An arginine on a helix of acylphosphatase, the target here, is the most distinctive residue of the site this antibody Fv covers. Its long side chain offers a surface to lie against, a positive charge and hydrogen-bond donors. The rest of the site spreads over strands and loops that mix aromatic and charged residues.

Target sequence: MKQAQHFFISGRVQGVGFRWATCNRAIDLQLTGWVRNLSDGRVEVWAEGEALSLAHLAEWLKHGPSTARVEGLSESMVEAKNYKDFREIA

Starting Fv: VH: QVQLVQSGAEVKKPGASVKVSCKGSGYTISSYGMHWVRQAPGQRLEWIGEIHAEIDLERYNQKFKGRVTLTVDISASTAYMELSSLRSEDTAVYYCARINDKLGALDIWGQGTLVTVSS VL: DVVMTQSPLSLPVTPGEPASISCRSSQSLLEGNSNSYLNWYLQKPGQSPQLLIYGASNRFSGVPDRFSGSGSGTDFTLKISRVEAEDVGVYYCMQNLNDSLTFGQGTKVEIK

Every structure and binding outcome below is computed, and none has been measured. Numbering runs sequentially along each chain, rather than following an antibody scheme. Each round makes substitutions in the parent, meaning the best design so far.

At the start, the light-chain loops CDR-L1 and CDR-L3 meet that arginine, target R19, and CDR-L3 also follows the target from R36 to S39. Heavy-chain CDR-H2 covers target W34, Y83 and I89, while CDR-H3 sits by the target's C-terminus.

## Round 1: light-chain N98Y

Light-chain N98Y reduces predicted binding. The parent's asparagine, in CDR-L3, rests against target N37 and S39, whereas the tyrosine variant cannot be placed reliably on the target. The ring may be too bulky for this spot, and the parent stays.

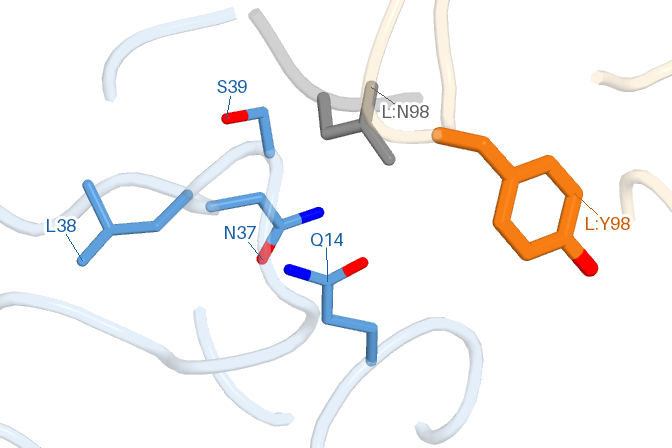
Light-chain N98Y near target N37, L38 and S39, with the old side chain in gray, the new one in orange and target residues in blue. In every panel, a dashed line is a polar contact in that particular model; a bond that most other predictions lack is treated as absent in the text.

## Round 2: heavy-chain R59N and G104L, light-chain E31V

Heavy-chain R59N and G104L, together with light-chain E31V, are disfavored by the calculation. In the parent, heavy-chain R59 sits near the like charge of target R36, and heavy-chain G104 grazes target A90. Light-chain E31 forms a salt bridge with target R19 and hydrogen-bonds to the backbone of F18 and R19.

Valine can make none of those polar contacts, so it is a plausible culprit. However, the variant has no dependable pose, and the three effects cannot be separated.

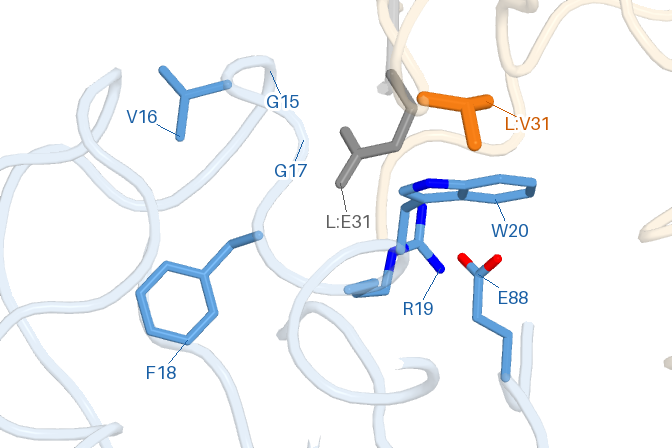
Light-chain E31V beside target G17, F18, R19 and W20.

## Round 3: light-chain G32A, N96S and L97N

With light-chain G32A, N96S and L97N, the modelled interaction gets stronger. Light-chain positions 32 and 96 remain marginal contacts, near target G17 and A90 respectively. Light-chain position 97 keeps its backbone hydrogen bonds to target R19 and N37, and its new amide adds a bond to R19 that leucine could not make. Elsewhere, heavy-chain E50 gains a salt bridge with target R36.

The new bond to R19 is an appealing explanation, though it is not tested alone. All three substitutions pass into the new parent.

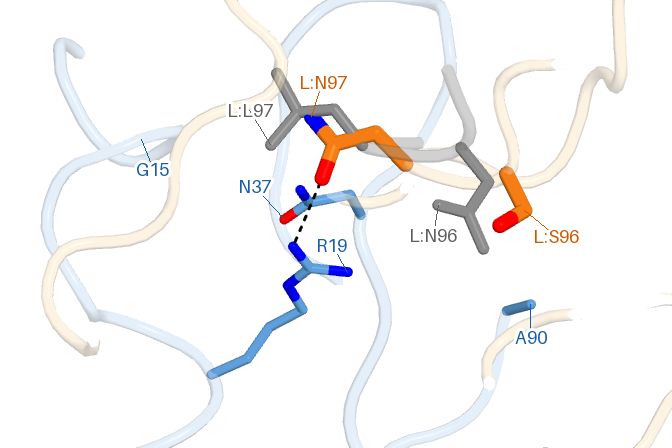
Light-chain L97N and N96S with target G15, R19, N37 and A90.

## Round 4: light-chain Y37F

Predicted binding is sharply reduced by light-chain Y37F. This CDR-L1 tyrosine lies against target R19 and hydrogen-bonds to target E88. Phenylalanine keeps the ring and lacks only the hydroxyl, yet no convincing complex emerges. That suggests the hydroxyl's bond helps anchor the interface, and the tyrosine is retained.

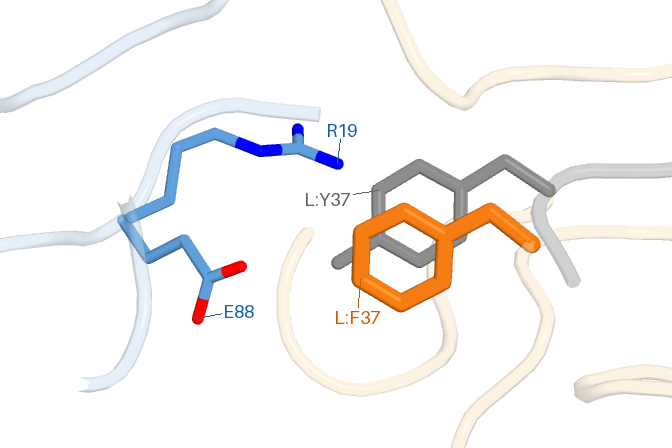
Light-chain Y37F with target R19 and E88.

## Round 5: heavy-chain S31E

Heavy-chain S31E leaves predicted binding essentially unchanged. The CDR-H1 serine only brushes target R87, and so does the glutamate. Opposite charges could pair in principle, but no salt bridge forms at this edge of the interface. The parent keeps its serine.

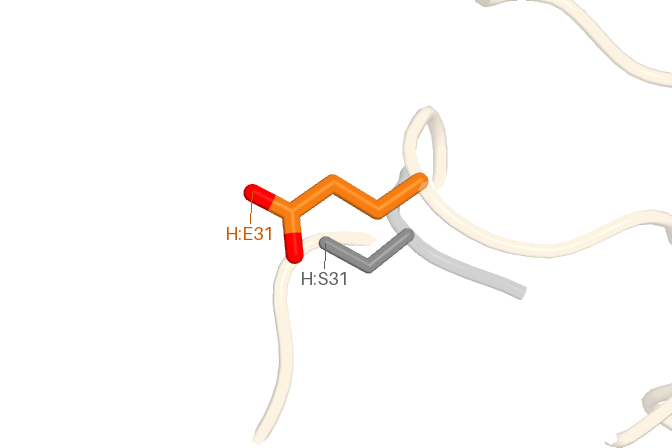
Heavy-chain S31E, with no target residue close enough to be drawn.

## Round 6: heavy-chain I55L

The calculation favors heavy-chain I55L. In the current parent, this CDR-H2 isoleucine contacts target W34 and Y83. Leucine keeps both, also reaches target I89, and makes a hydrogen bond from its backbone to Y83.

The two side chains are the same size, but leucine branches farther from the backbone, which probably suits the shape of this hydrophobic patch. It is carried forward.

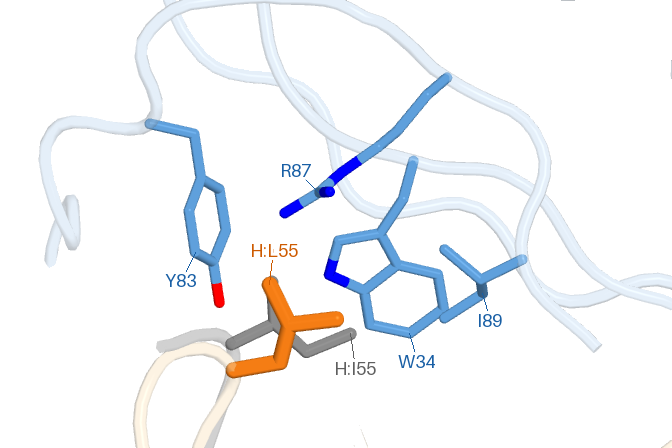
Heavy-chain I55L among target W34, Y83, R87 and I89.

## Round 7: heavy-chain D101T, light-chain E31M and Y37R

Combining heavy-chain D101T with light-chain E31M and Y37R makes the modelled interaction much weaker. The parent has salt bridges from heavy-chain D101 to target R87 and from light-chain E31 to target R19. Both acids are removed, and the tyrosine beside R19 becomes a positive residue that could repel it. The resulting pose is too uncertain to show which change matters most, and the set is dropped.

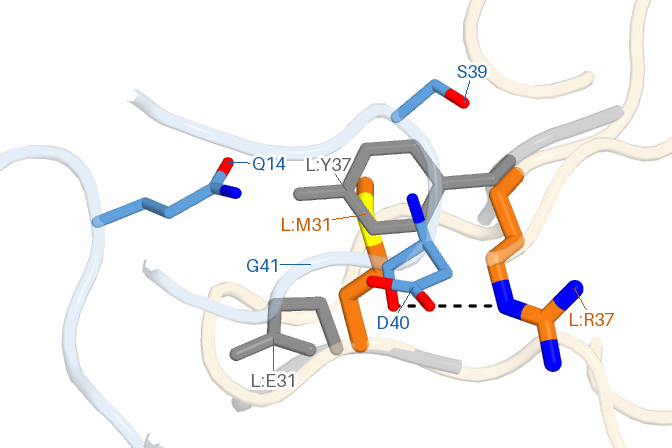
Light-chain E31M and Y37R, with the old binder laid onto the new pose and target Q14, S39, D40 and G41 drawn.

## Round 8: light-chain D99W

Light-chain D99W is computed to be unfavorable. The CDR-L3 aspartate pairs backbone to backbone with target N37, touches L38 and hydrogen-bonds to the backbone of S39. Tryptophan lies across the same residues without those bonds.

Light-chain E31 gains contact with target G17, but light-chain N98 loses its packing against target N37 and S39, and heavy-chain D101 leaves target I89. Extra bulk seems a poor trade for a close polar fit, so the aspartate stays.

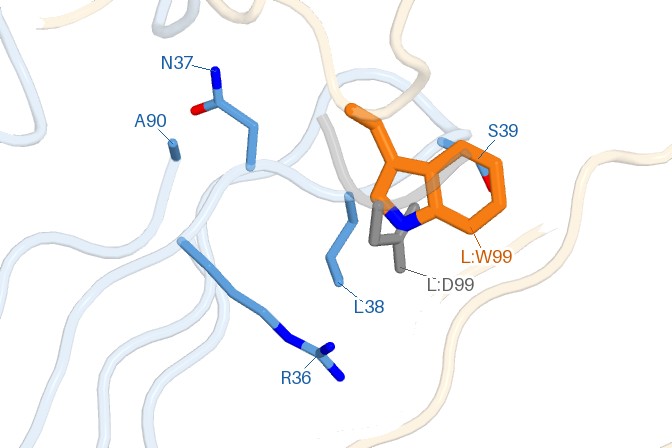
Light-chain D99W alongside target R36, N37, L38 and S39.

## Round 9: heavy-chain D56N, light-chain D99Y

Heavy-chain D56N plus light-chain D99Y greatly reduces predicted binding. The first removes the charge that pairs with target K81, and the second puts a ring where aspartate bonds to the backbone of target S39. There is no trustworthy pose to inspect. Round 8 casts suspicion on the aromatic residue, but neither substitution is isolated here, and neither is kept.

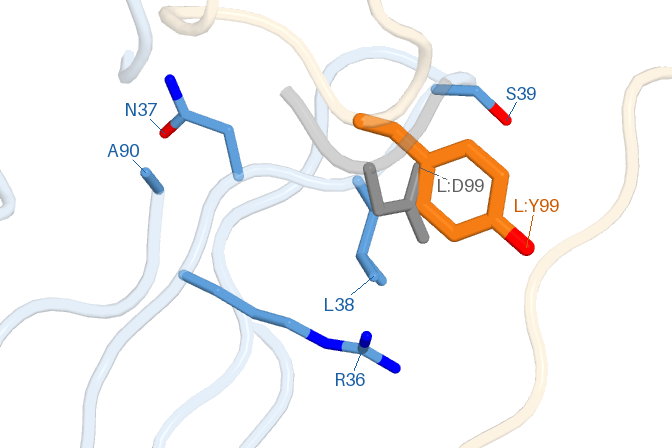
Light-chain D99Y near target R36, N37, L38 and S39.

## Round 10: heavy-chain D56Q

After heavy-chain D56Q, the modelled interaction is about as strong as before. The salt bridge with target K81 gives way to simple packing against that lysine, and light-chain E31 picks up contact with target G17. The charge at this CDR-H2 position therefore looks dispensable, at least with glutamine in its place. With no clear gain, the parent stands.

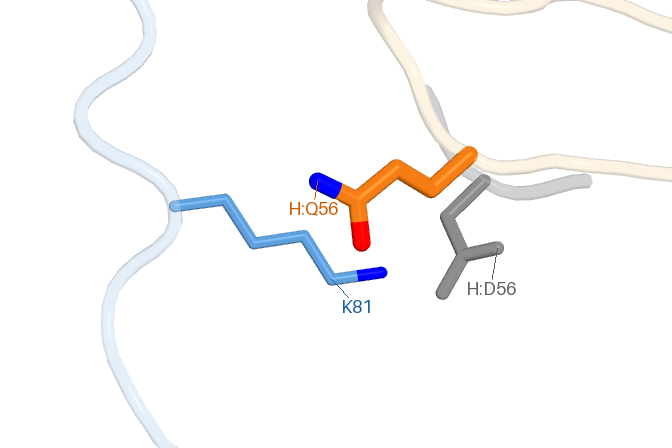
Heavy-chain D56Q next to target K81.

## Round 11: light-chain N33F and S96A

The pair of light-chain N33F and S96A is disfavored by the calculation. Phenylalanine leans on target W20, as the asparagine does, and alanine only skims target R19 and A90. Heavy-chain D56 even gains packing against target K81. The contacts do not explain this loss, and both substitutions are left behind.

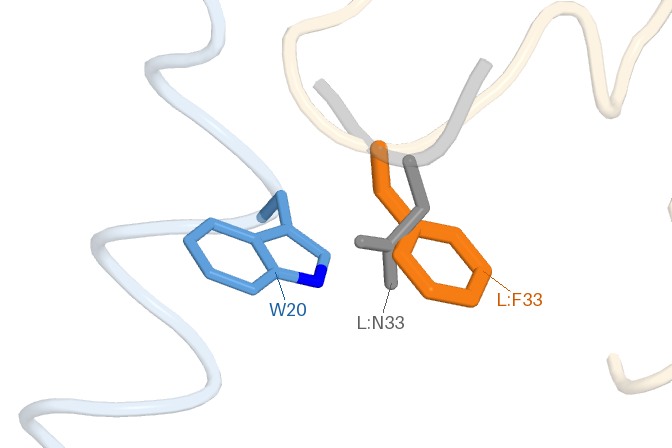
Light-chain N33F beside target W20.

## Round 12: light-chain N98S

Light-chain N98S is computed to be strongly unfavorable. Asparagine fits against target N37 and S39, while the shorter serine hardly reaches N37. New hydrogen bonds from heavy-chain S31 to target R87 and from heavy-chain D101 to target A90 do not compensate.

Since the larger tyrosine also fares poorly in round 1, this position appears to need something close to asparagine's size and shape. The parent is unchanged.

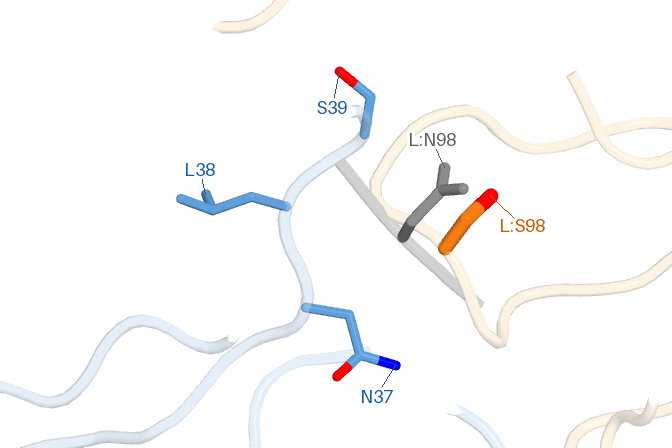
Light-chain N98S with target N37, L38 and S39.

## Round 13: heavy-chain L55I and L57I, light-chain D99F

The modelled interaction gets weaker with heavy-chain L55I and L57I plus light-chain D99F. Heavy-chain position 55 keeps only its packing with target Y83, while position 57 still contacts target W34 and R36. The light-chain phenylalanine covers target R36, L38 and S39 but lacks the aspartate's hydrogen bonds.

Gains elsewhere, including a salt bridge from heavy-chain R59 to target E44, do not rescue the set, and it is discarded. The result agrees with rounds 6 and 8 but says little about L57I itself.

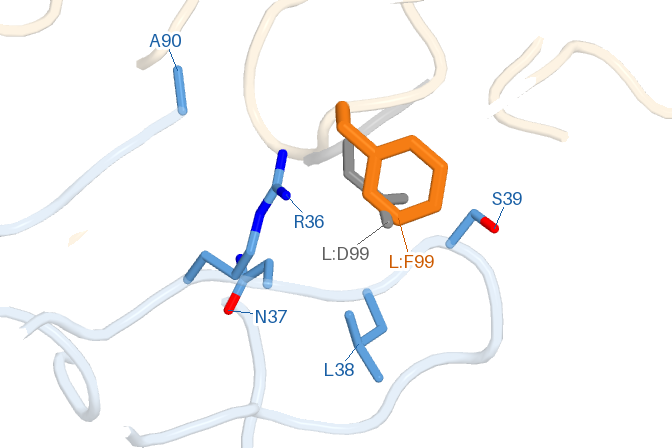
Light-chain D99F against target R36, N37, L38 and S39.

## Round 14: heavy-chain L55V and D101R, light-chain N97Y

Heavy-chain L55V and D101R with light-chain N97Y are heavily disfavored by the calculation. No reliable pose results, so only the parent's contacts offer clues. Valine shortens the side chain on the hydrophobic patch, arginine reverses the charge facing target R87, and tyrosine replaces the amide bonded to target R19. Any of these could contribute, and none is carried forward.

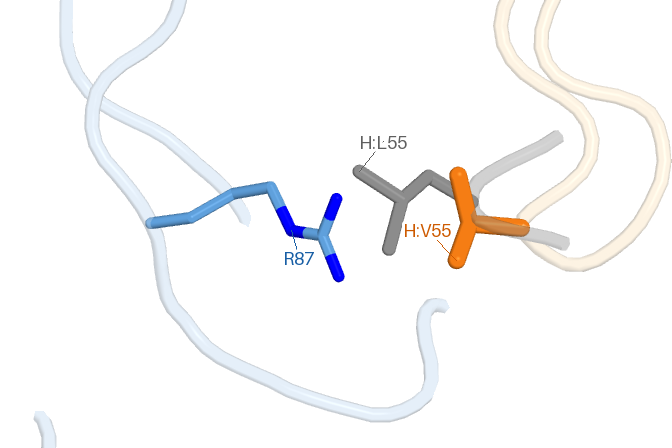
Heavy-chain L55V and target R87, with the old binder laid onto the new pose.

## Round 15: heavy-chain H52Y, light-chain A32G

Predicted binding is improved by heavy-chain H52Y together with light-chain A32G. The CDR-H2 histidine has no consistent target contact, whereas the longer tyrosine hydrogen-bonds to target R87. The restored light-chain glycine sits lightly by target G15 to G17, and its neighbor E31 gains packing on target G17 and a bond to the backbone of F18.

Either the tyrosine's reach or the glycine's flexibility might be responsible. Both substitutions enter the parent.

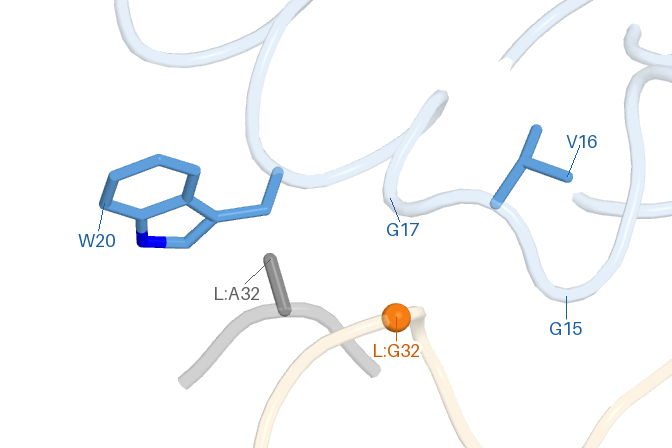
Light-chain A32G near target G15, V16, G17 and W20.

## Round 16: heavy-chain L55V

On its own, heavy-chain L55V reduces predicted binding. Valine still touches target W34 and Y83, but it loses I89 and the backbone hydrogen bond to Y83. The bond between heavy-chain Y52 and target R87 also disappears. Like isoleucine, valine branches next to the backbone and seems less able to span the patch, so leucine remains.

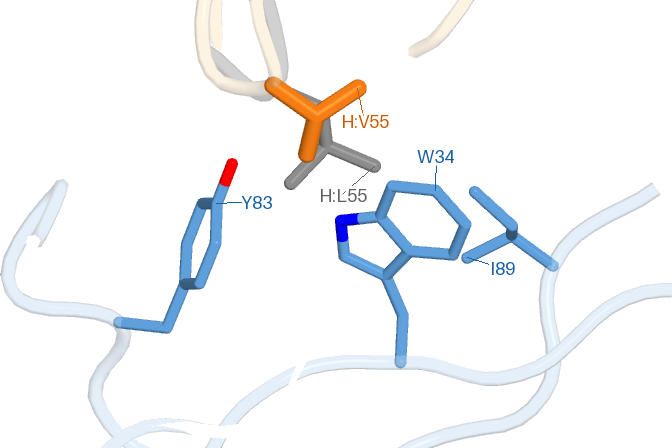
Heavy-chain L55V with target W34, Y83 and I89.

## Round 17: heavy-chain R59K

Heavy-chain R59K is computed to be favorable. The arginine hydrogen-bonds to the backbone of target A90 but lies close to the positive target R36. Lysine bonds to target S39 instead, and that close approach of like charges is gone.

Light-chain D99 now packs against target R36 and forms a salt bridge with it. It gives up a hydrogen bond to target S39, though it keeps its hold on that residue's backbone, and light-chain S100 gains a bond to S39. Because lysine is also positive, the benefit probably comes from where the charge sits. The substitution is kept.

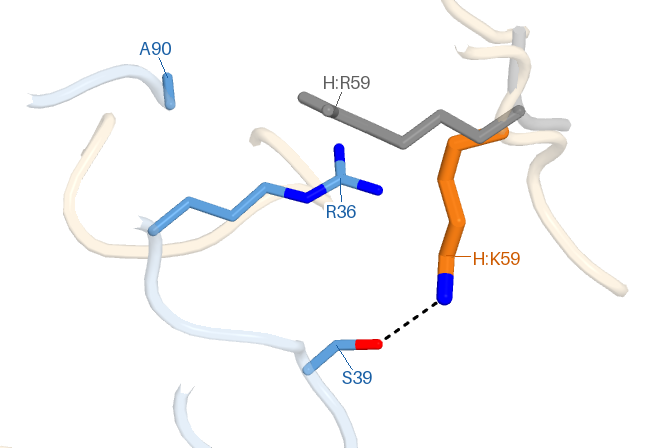
Heavy-chain R59K with target R36, S39 and A90.

## The final design

The design from round 17 is the best overall. It differs from the start by heavy-chain H52Y, I55L and R59K and light-chain N96S and L97N. Its predicted binding is greatly improved, and its interface is modelled with confidence.

Final Fv: VH: QVQLVQSGAEVKKPGASVKVSCKGSGYTISSYGMHWVRQAPGQRLEWIGEIYAELDLEKYNQKFKGRVTLTVDISASTAYMELSSLRSEDTAVYYCARINDKLGALDIWGQGTLVTVSS VL: DVVMTQSPLSLPVTPGEPASISCRSSQSLLEGNSNSYLNWYLQKPGQSPQLLIYGASNRFSGVPDRFSGSGSGTDFTLKISRVEAEDVGVYYCMQSNNDSLTFGQGTKVEIK

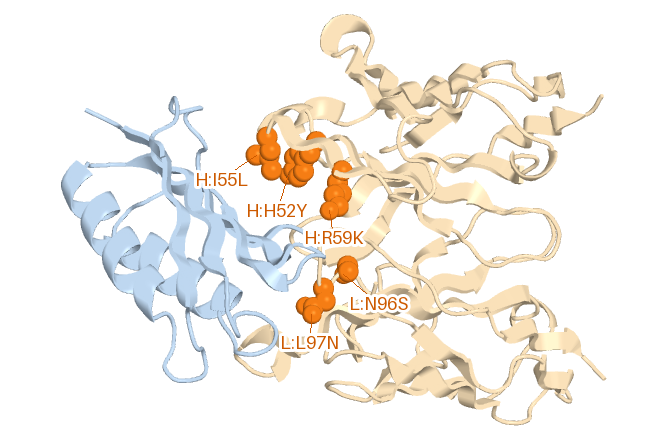
The whole final complex, with the target in pale blue, the binder in pale orange and side chains that differ from the start as orange spheres.

## What this target wants

Around target R19, the predictions favor polar light-chain partners: glutamate at 31 for the charge and the nearby backbone, asparagine at 97 for hydrogen bonding, and tyrosine at 37, whose hydroxyl reaches target E88. Only the tyrosine is tested alone. Along target R36 to S39, they favor light-chain asparagine at 98 and aspartate at 99, supported by heavy-chain lysine at 59.

On the patch formed by target W34, Y83 and I89, the calculation prefers leucine at heavy-chain 55, with heavy-chain L57 packing alongside. Heavy-chain tyrosine at 52 and aspartate at 101 engage target R87, although their evidence comes from combined substitutions. Heavy-chain 31 and 56 look more tolerant, accepting glutamate and glutamine respectively.

The predictions argue against aromatic residues at light-chain 98 or 99, shrinking light-chain 98 to serine, removing the hydroxyl at light-chain 37, and placing isoleucine or valine at heavy-chain 55. They also disfavor every combination tried that removes an acid facing target R19 or R87.